# Shaping a nanobody against a bacterial metallopeptidase family protein

How can one small protein complement a charged helix, a greasy strand and a loop rich in backbone polar groups all at once? That is the problem posed by this site on a bacterial metallopeptidase family protein, and the binder facing it is a nanobody. Every structure and binding outcome here is a prediction drawn from a modeled interface, not a measurement.

Target sequence: MTPEEFEKLVGKAVKSLPKFFKSKMQNVIVVIAEAPDRAQLRRFGRNLLGLYEGVPLLDRGAGYSGAMPDKITIFKNNIEERCSGVDEIEAEVRHVVMHEIAHHFGIDDDELHQKGLY

Starting nanobody: QVQLVESGGGLVQAGGSLRLSCAASGFTFSDYSSAWYRQAPGKQRELVAAIGQDPFTNYADFVKGRFTISRGNAKNTVYLQMNSLSVEDTAVYYCATYVLNESGIAKEYWGQGTQVTVSS

Predicted complex (target, then binder):
């Protein structure tokens, strides 16, 4: 799909996240890249779907000021390669964003199952 | 077209100072975040300093109070005042700006970079 179509689809997916995840994104921005850069490929491999960059909230003190929004990068080409059509792409983006947020906040799979989010 | 232009780099002796500027053009907005990154040869690009919407600032640990990020009065220019420079600060310095679009997705813009070289 075009970059513009993909961007709108990512926006729709993020808007549709459960309130639990949306509340965690107050200082989180979402960006789209076509593909990982050389450094990202070397550190994380070729199949990187999303990447959270920032200070984990568990490592921040109660007085964290939020000077720079944390960033989730969605890798367009890798997402499209795994998916067959618009509905699957939207679902995969939702899953990637939720996964990156859960790992950043130290929320494991058992806790997500207890909350009915996974 | 959105453009970010860095300036103010150059050669400076250790202990010296430089002021980097990042001028933004081609967008109309009141809400954006900006950051300075640097990349030395053979190293990963790393965050130096960031400035948010409620002029909150954040600095990498290696800055150790030597650098100050700020916005100009017109709010289309971001500065990095660098004091007490050492050889380890030698790198290409990049400006990045993050602007939310109507879909709620941030557009990320980068400048071309400006070389800072600190001699001993």
């Amino acid at each position: 799909m075009t970059p513009e179509e993909f961007e709108k689809l990512v926006g729709k997916a993020v808007k549709s996240l459960p309130k639990f995840f949306k509340s965690k994104m107050q200082n989180v921005i979402v960006v789209i890249a076509e593909a990982p850069d050389r450094a990202q490929l070397r550190r994380f491999g070729r199949n990187l779907l999303g990447l959270y960059e920032g200070v984990p909230l568990l490592d921040r003190g109660a007085g964290y000021s939020g000077a720079m929004p944390d960033k989730i990068t969605i890798f367009k080409n890798n997402i499209e390669e795994r998916c067959s059509g618009v509905d699957e792409i939207e679902a995969e983006v939702r899953h990637v964003v939720m996964h990156e947020i859960a790992h950043h906040f130290g929320i494991d799979d058992d806790e997500l199952h207890q909350k009915g989010l996974y | 077209q959105v453009q970010l232009v860095e300036s103010g780099g150059g050669l400076v002796q250790a202990g010296g100072s430089l002021r980097l500027s990042c001028a933004a053009s081609g967008f109309t907005f009141s809400d954006y975040s900006s950051a300075w990154y640097r990349q030395a040869p053979g190293k990963q690009r790393e965050l130096v300093a960031a400035i948010g919407q409620d002029p909150f600032t954040n600095y990498a640990d290696f800055v150790k109070g030597r650098f100050t990020i700020s916005r100009g009065n017109a709010k289309n220019t971001v500065y990095l005042q660098m004091n007490s420079l050492s050889v380890e600060d030698t790198a290409v310095y990049y400006c990045a700006t993050y602007v939310l679009n109507e879909s709620g997705i941030a557009k990320e813009y980068w400048g071309q970079g400006t070389q800072v070289t600190v001699s001993s």

Numbering runs sequentially along each chain and follows no antibody scheme. Residues belong to the nanobody unless marked as the target's.

At the start, the nanobody's CDR3 loop lies against the target helix around E7 and the target strand from I29 to I32. CDR1 and CDR2 meet the target loop from S65 to M68. Each step makes one or two substitutions in the running best and is compared with it.

## Step 1: N58D+S103Y

Problem: N58 in CDR2 rests against target A67, while S103 in CDR3 only grazes target E7, K8 and G11. What do an aspartate and a tyrosine do here?

Solution: The pair is predicted to strengthen binding and becomes the running best. The nanobody shifts, and D58 hydrogen bonds to the backbone of target S65, G66 and A67 and to the S65 side chain. Y103 lies along target E4, E7 and K8, hydrogen bonding to E4. S33 and T57 also gain bonds to the target loop. A carboxylate suits backbone NH groups and a ring covers more helix than serine, so either substitution could contribute.

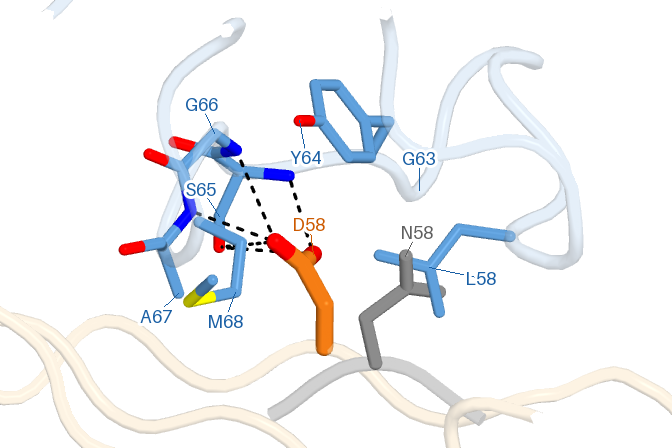
N58D beside target Y64, S65, G66 and A67, with the old side chain gray, the new one orange and target residues blue. Only one of the repeated predictions is pictured each time, with dashes for its possible hydrogen bonds; the description keeps to bonds found in a majority of the models.

## Step 2: G52Y

Problem: G52 in CDR2 makes only glancing contact with target A67. What happens when it becomes tyrosine?

Solution: The variant is predicted to bind far more weakly and is set aside. No reliable binding arrangement emerges. A plausible reason is that a large ring cannot fit where glycine sits without displacing its neighbors.

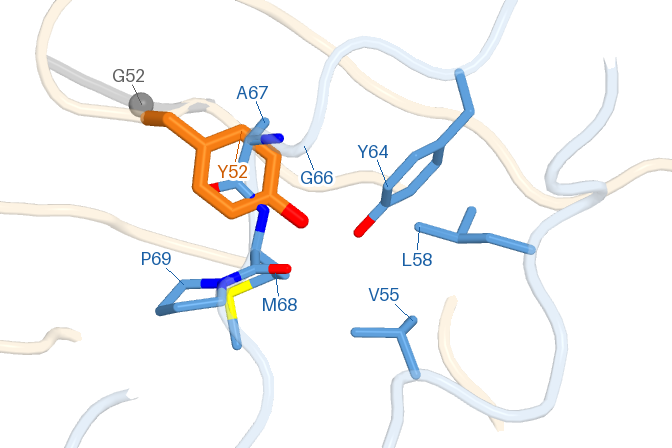
G52Y, overlaid on the earlier design's pose, near target Y64, G66, A67 and M68.

## Step 3: F56W+K107R

Problem: F56 in CDR2 leans on target S65, and K107 in CDR3 forms a salt bridge with target E7. How do larger residues of the same chemical families fare?

Solution: They are expected to reduce affinity sharply, so the running best stands. The modeled complex is too uncertain to show new contacts. Arginine keeps the positive charge, which suggests a problem of size or shape at one position or both.

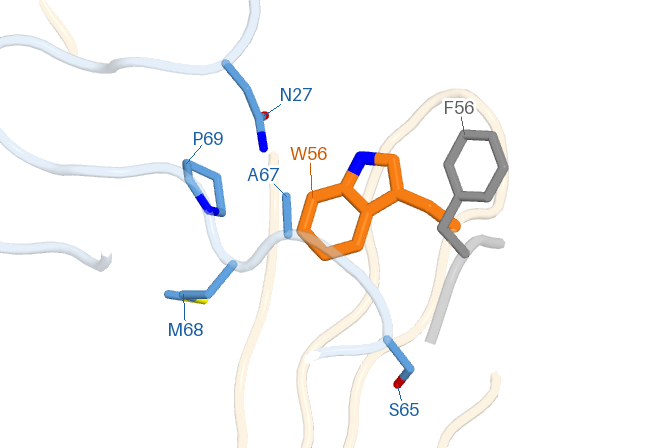
F56W with target S65, A67 and M68.

## Step 4: I51M

Problem: I51 in CDR2 scarcely reaches target A67. Does a flexible, unbranched methionine change anything?

Solution: The substitution is predicted to be tolerated, with binding about the same, and is not carried forward. M51 stays just as peripheral, so the target probably sees little difference between these hydrophobic side chains.

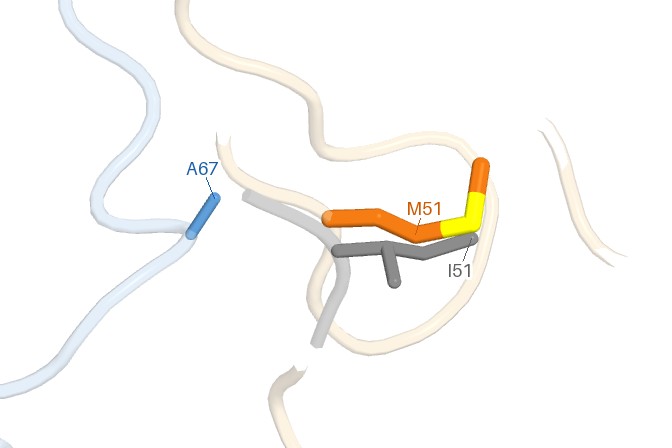
I51M next to target A67.

## Step 5: A106F+K107Q

Problem: A106 in CDR3 touches target I29 and pairs its backbone with target V30, while K107 bridges to target E7. What follows from a ring at the first position and a neutral amide at the second?

Solution: The combination is predicted to be severely damaging and is dropped. It yields no trustworthy complex. Phenylalanine may crowd the backbone pairing, and glutamine cannot form a salt bridge, but this step does not separate those effects.

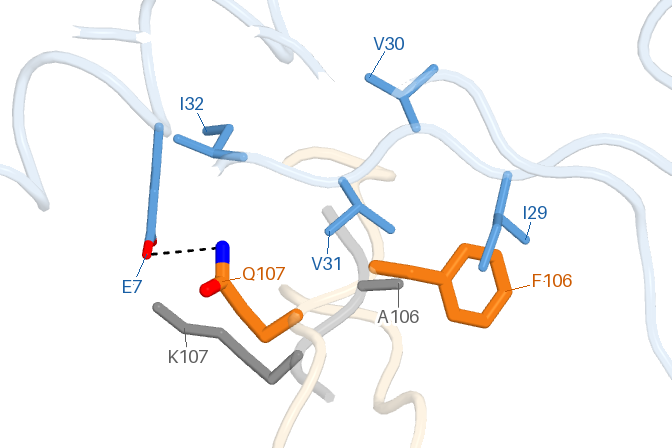
A106F+K107Q with target E7, I29 and V30.

## Step 6: D58Q

Problem: D58 hydrogen bonds along the target loop from S65 to A67. How does the longer, uncharged glutamine compare?

Solution: It is predicted to weaken binding, and D58 stays. Q58 still touches target Y64 and A67 but loses the hydrogen bonds. Aspartate's short reach and charge appear better matched to this loop.

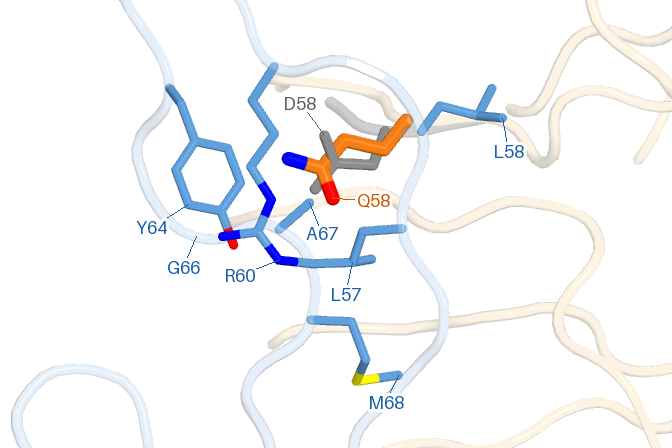
D58Q beside target Y64, G66 and A67.

## Step 7: A50I+Y98D

Problem: A50 in CDR2 sits against target A67 and M68, and Y98 in CDR3 against target I29 and M68. What comes of enlarging one and making the other acidic?

Solution: Predicted affinity falls steeply, and neither substitution is kept. The nanobody cannot be placed with confidence. Isoleucine could crowd target M68, while aspartate would put a charge against a nonpolar patch, and either might be responsible.

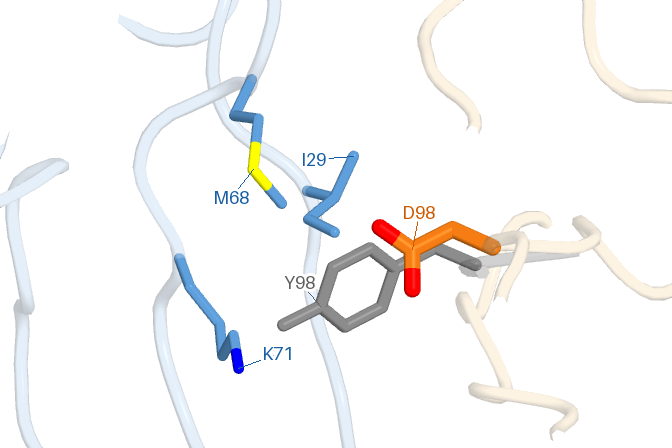
Y98D with target I29, M68 and K71.

## Step 8: F56Y+A106L

Problem: F56 contacts target S65, and A106 lies along target I29 and V30. What is the effect of adding a hydroxyl to the ring and exchanging alanine for leucine?

Solution: This variant is predicted to bind much more weakly and is discarded. Its contacts are unresolved. As in step 5, a larger residue at 106 may obstruct strand pairing, although both cases include a second substitution.

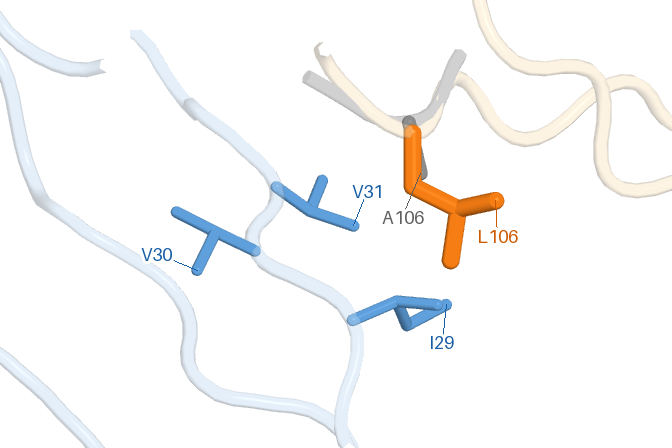
A106L, overlaid on the earlier design's pose, beside target I29, V30 and V31.

## Step 9: K107E

Problem: K107 pairs with the negatively charged target E7. What does reversing the lysine's charge do?

Solution: Predicted binding is about unchanged, and the running best keeps K107. E107 sits near the like charge of target E7, I105 loses its contact there, and framework L47 gains one with target D59. The salt bridge seems dispensable, perhaps because water screens it. That points toward A106F as the likelier problem in step 5.

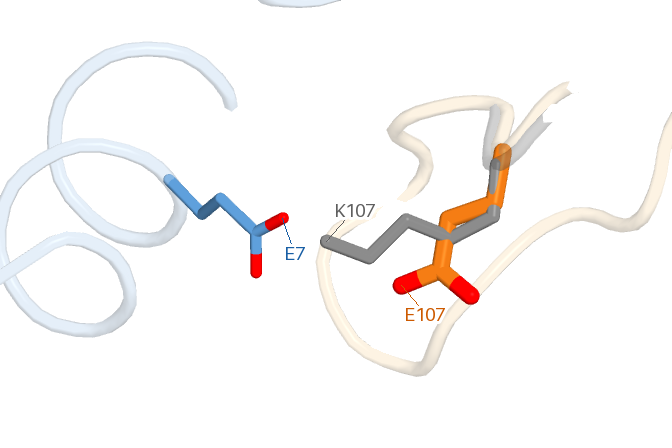
K107E next to target E7.

## Step 10: D58V+N101K

Problem: D58 bonds to the target loop, and N101 in CDR3 hydrogen bonds to target E7. How do valine and lysine perform in their places?

Solution: The pair is expected to reduce affinity and is not retained. No dependable structure shows whether K101 reaches target E7. Valine's side chain cannot hydrogen bond, which fits the loss in step 6, but the lysine may share the blame.

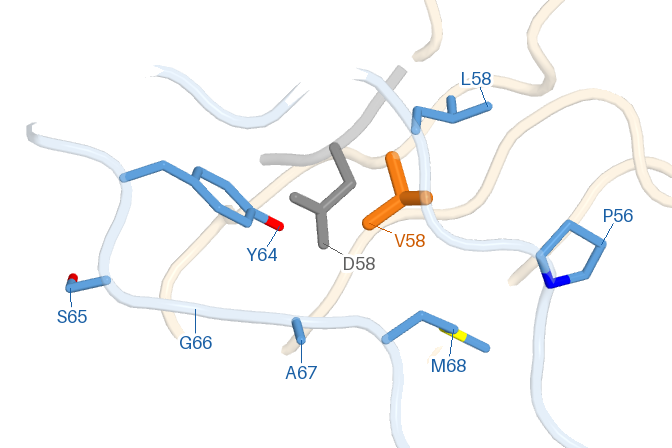
D58V with target Y64, S65, G66 and A67.

## Step 11: Y103D

Problem: Y103 covers target E4, E7 and K8 and hydrogen bonds to E4. How does this mixture of charges receive an aspartate?

Solution: The substitution is predicted to be damaging, so Y103 remains. D103 still touches target K8, but loses the bond to target E4 and brings negative charge near target E7. Lost ring contact probably matters, possibly with added repulsion.

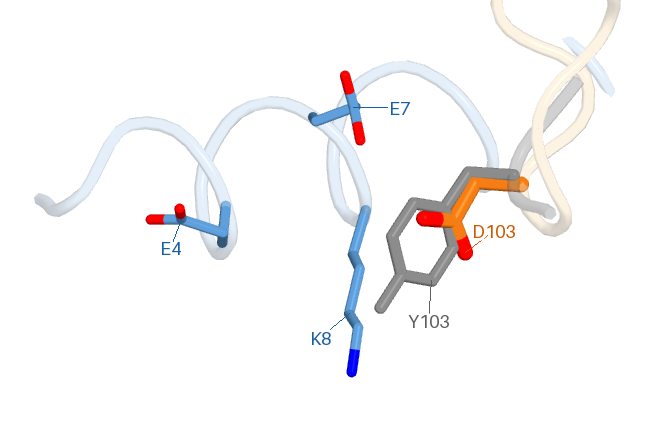
Y103D beside target E4, E7 and K8.

## Step 12: Y32L+F56N

Problem: Y32 in CDR1 touches target I29, and F56 rests on target S65. What happens when these rings give way to leucine and asparagine?

Solution: The variant is predicted to bind more tightly and becomes the running best. L32 keeps the contact with target I29. N56 hydrogen bonds to both the backbone and side chain of target S65 and touches target A67, while L47 meets target L57. A small amide plausibly suits this polar loop better than a ring, though F56N is not tested alone.

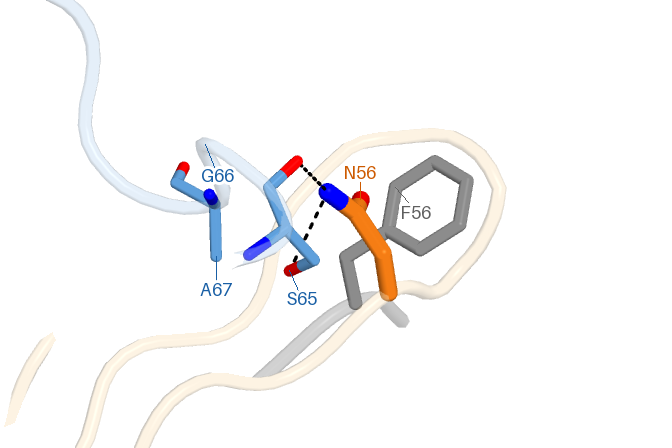
F56N with target S65, G66 and A67.

## Step 13: I105N

Problem: I105 in CDR3 nestles between helix and strand, against target E7, V10, V30 and I32. What does a polar residue of similar size do there?

Solution: It is predicted to be roughly neutral, and I105 is retained. N105 keeps the contacts with target V10, V30 and I32 and hydrogen bonds to the backbone of target E7, while K107 loses its salt bridge. The new bond may offset the cost of tucking an amide among nonpolar groups.

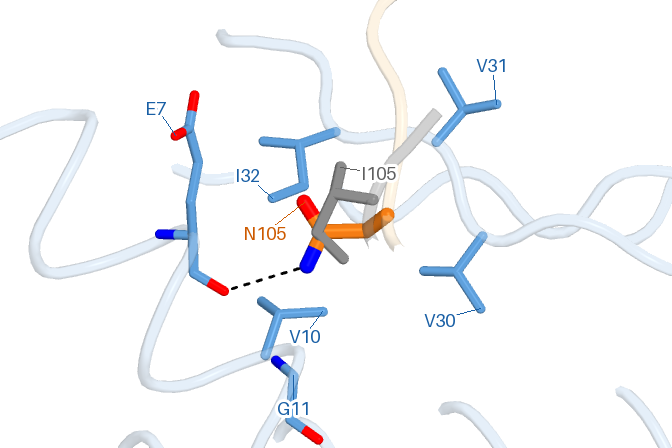
I105N among target E7, V10, V30 and I32.

## Step 14: G52Y+Y103N

Problem: G52 lies at the edge of target A67, and Y103 spans target E4, E7 and K8. What results from adding a tyrosine at one site and replacing it with asparagine at the other?

Solution: The pair is predicted to weaken binding greatly and is rejected. Y52 reaches target M68 and N103 bonds to target E7, but the nanobody shifts. S33 and N56 lose their bonds to the target loop's backbone, and A50 leaves target M68. Together with step 2, this suggests that tyrosine at 52 disrupts more than it adds, and losing Y103 may compound the harm.

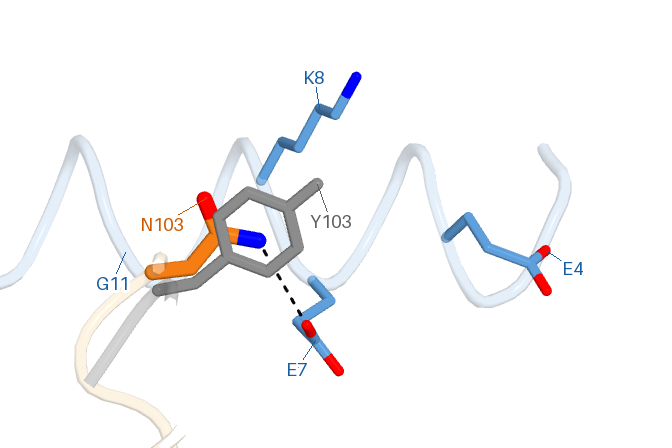
Y103N beside target E4, E7, K8 and G11.

## Step 15: G52N+D58Y

Problem: G52 brushes target A67, while D58 bonds along target S65 to A67 and touches target L57 and Y64. How does an asparagine and tyrosine pairing compare?

Solution: It is predicted to be tolerated, with no clear gain, so the running best is unchanged. Y58 hardly engages the loop, and N56 loses its bond to the target S65 side chain. However, N52 hydrogen bonds to the backbone of target G66. That may compensate, suggesting the loop can be held from more than one position.

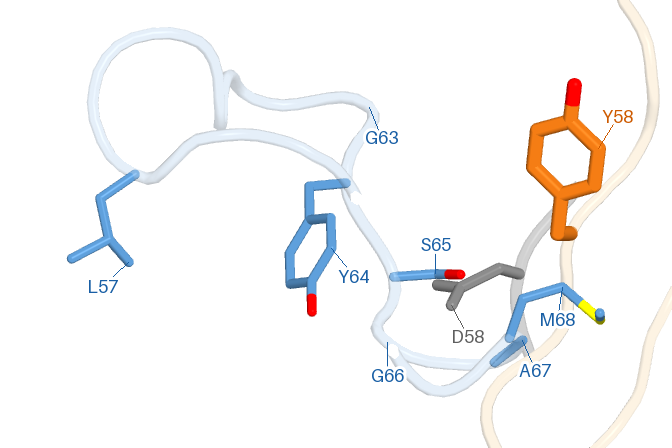
D58Y with target Y64, S65, G66 and A67.

## Step 16: S34M

Problem: S34 in CDR1 has only faint contact with target M68. What does a longer, nonpolar methionine bring?

Solution: The substitution is expected to enhance affinity and joins the running best. M34 itself remains marginal to target M68, so direct contact does not explain the gain. Y98 now reaches target P69 and E108 meets target V31 and K71, while S33, L47 and D58 each lose some contact. Methionine may act by adjusting the nanobody's own packing.

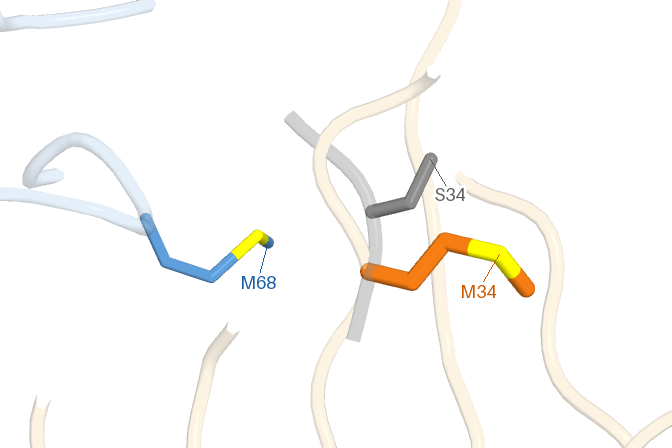
S34M near target M68.

## Step 17: L32Y+L100F

Problem: L32 now has no persistent target contact, and L100 in CDR3 just skims target I29. What happens when both become aromatic?

Solution: The pair is predicted to be advantageous and is carried forward. The restored Y32 makes no steady contact either, whereas F100 settles against target I29. Better coverage of that hydrophobic side chain is the likely reason, though an indirect contribution from Y32 remains possible.

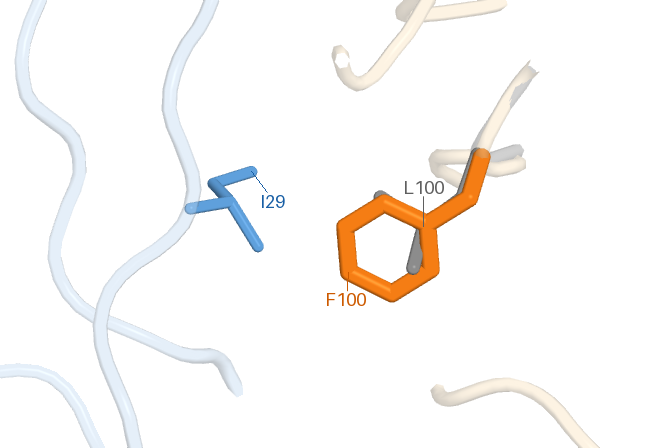
L100F beside target I29.

## Step 18: I51F

Problem: I51 still sits at the fringe of target A67. How does phenylalanine fare here?

Solution: The variant is predicted to bind more weakly, and I51 stays. F51 remains peripheral and D58 regains contact with target A67, so the contacts do not account for the loss. Since methionine is tolerated, a rigid ring may fit poorly within the nanobody itself.

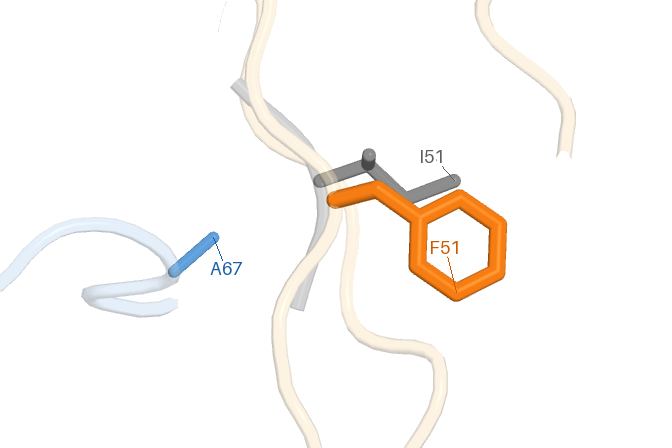
I51F next to target A67.

## What this target wants from a binder

The overall best is the design from step 17, which is predicted to bind far more tightly than the start. It carries S34M+F56N+N58D+L100F+S103Y, with position 32 back at tyrosine.

Final nanobody: QVQLVESGGGLVQAGGSLRLSCAASGFTFSDYSMAWYRQAPGKQRELVAAIGQDPNTDYADFVKGRFTISRGNAKNTVYLQMNSLSVEDTAVYYCATYVFNEYGIAKEYWGQGTQVTVSS

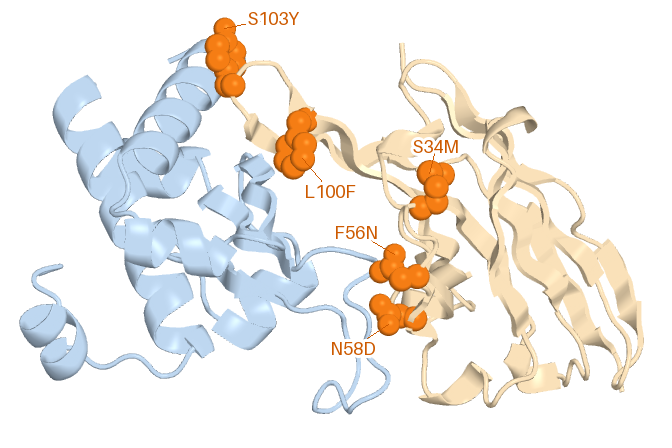
The final complex, with the target pale blue, the nanobody pale orange and side chains that differ from the start as orange spheres.

At the target loop from S65 to A67, the predictions favor short hydrogen bonding side chains: N56 and D58, supported by S33 and T57. Replacing D58 is tolerated only in the variant where N52 supplies another bond to that loop.

Around target I29 and M68, they favor aromatic residues at 98 and 100, with alanines at 35, 50 and 106 and the backbone of A106 paired with target V30. Methionine is preferred at 34, apparently for indirect reasons, and E108 forms a salt bridge with target K71.

Along the target helix, they favor tyrosine at 103, which offers both a broad surface and a hydrogen bond. Position 105 accepts isoleucine or asparagine, and 107 accepts either charge.

The predictions argue most directly against phenylalanine at 51, tyrosine at 52, glutamine at 58 and aspartate at 103. Paired substitutions also caution against extra bulk at 50 or 106, larger rings at 56 and an acid at 98.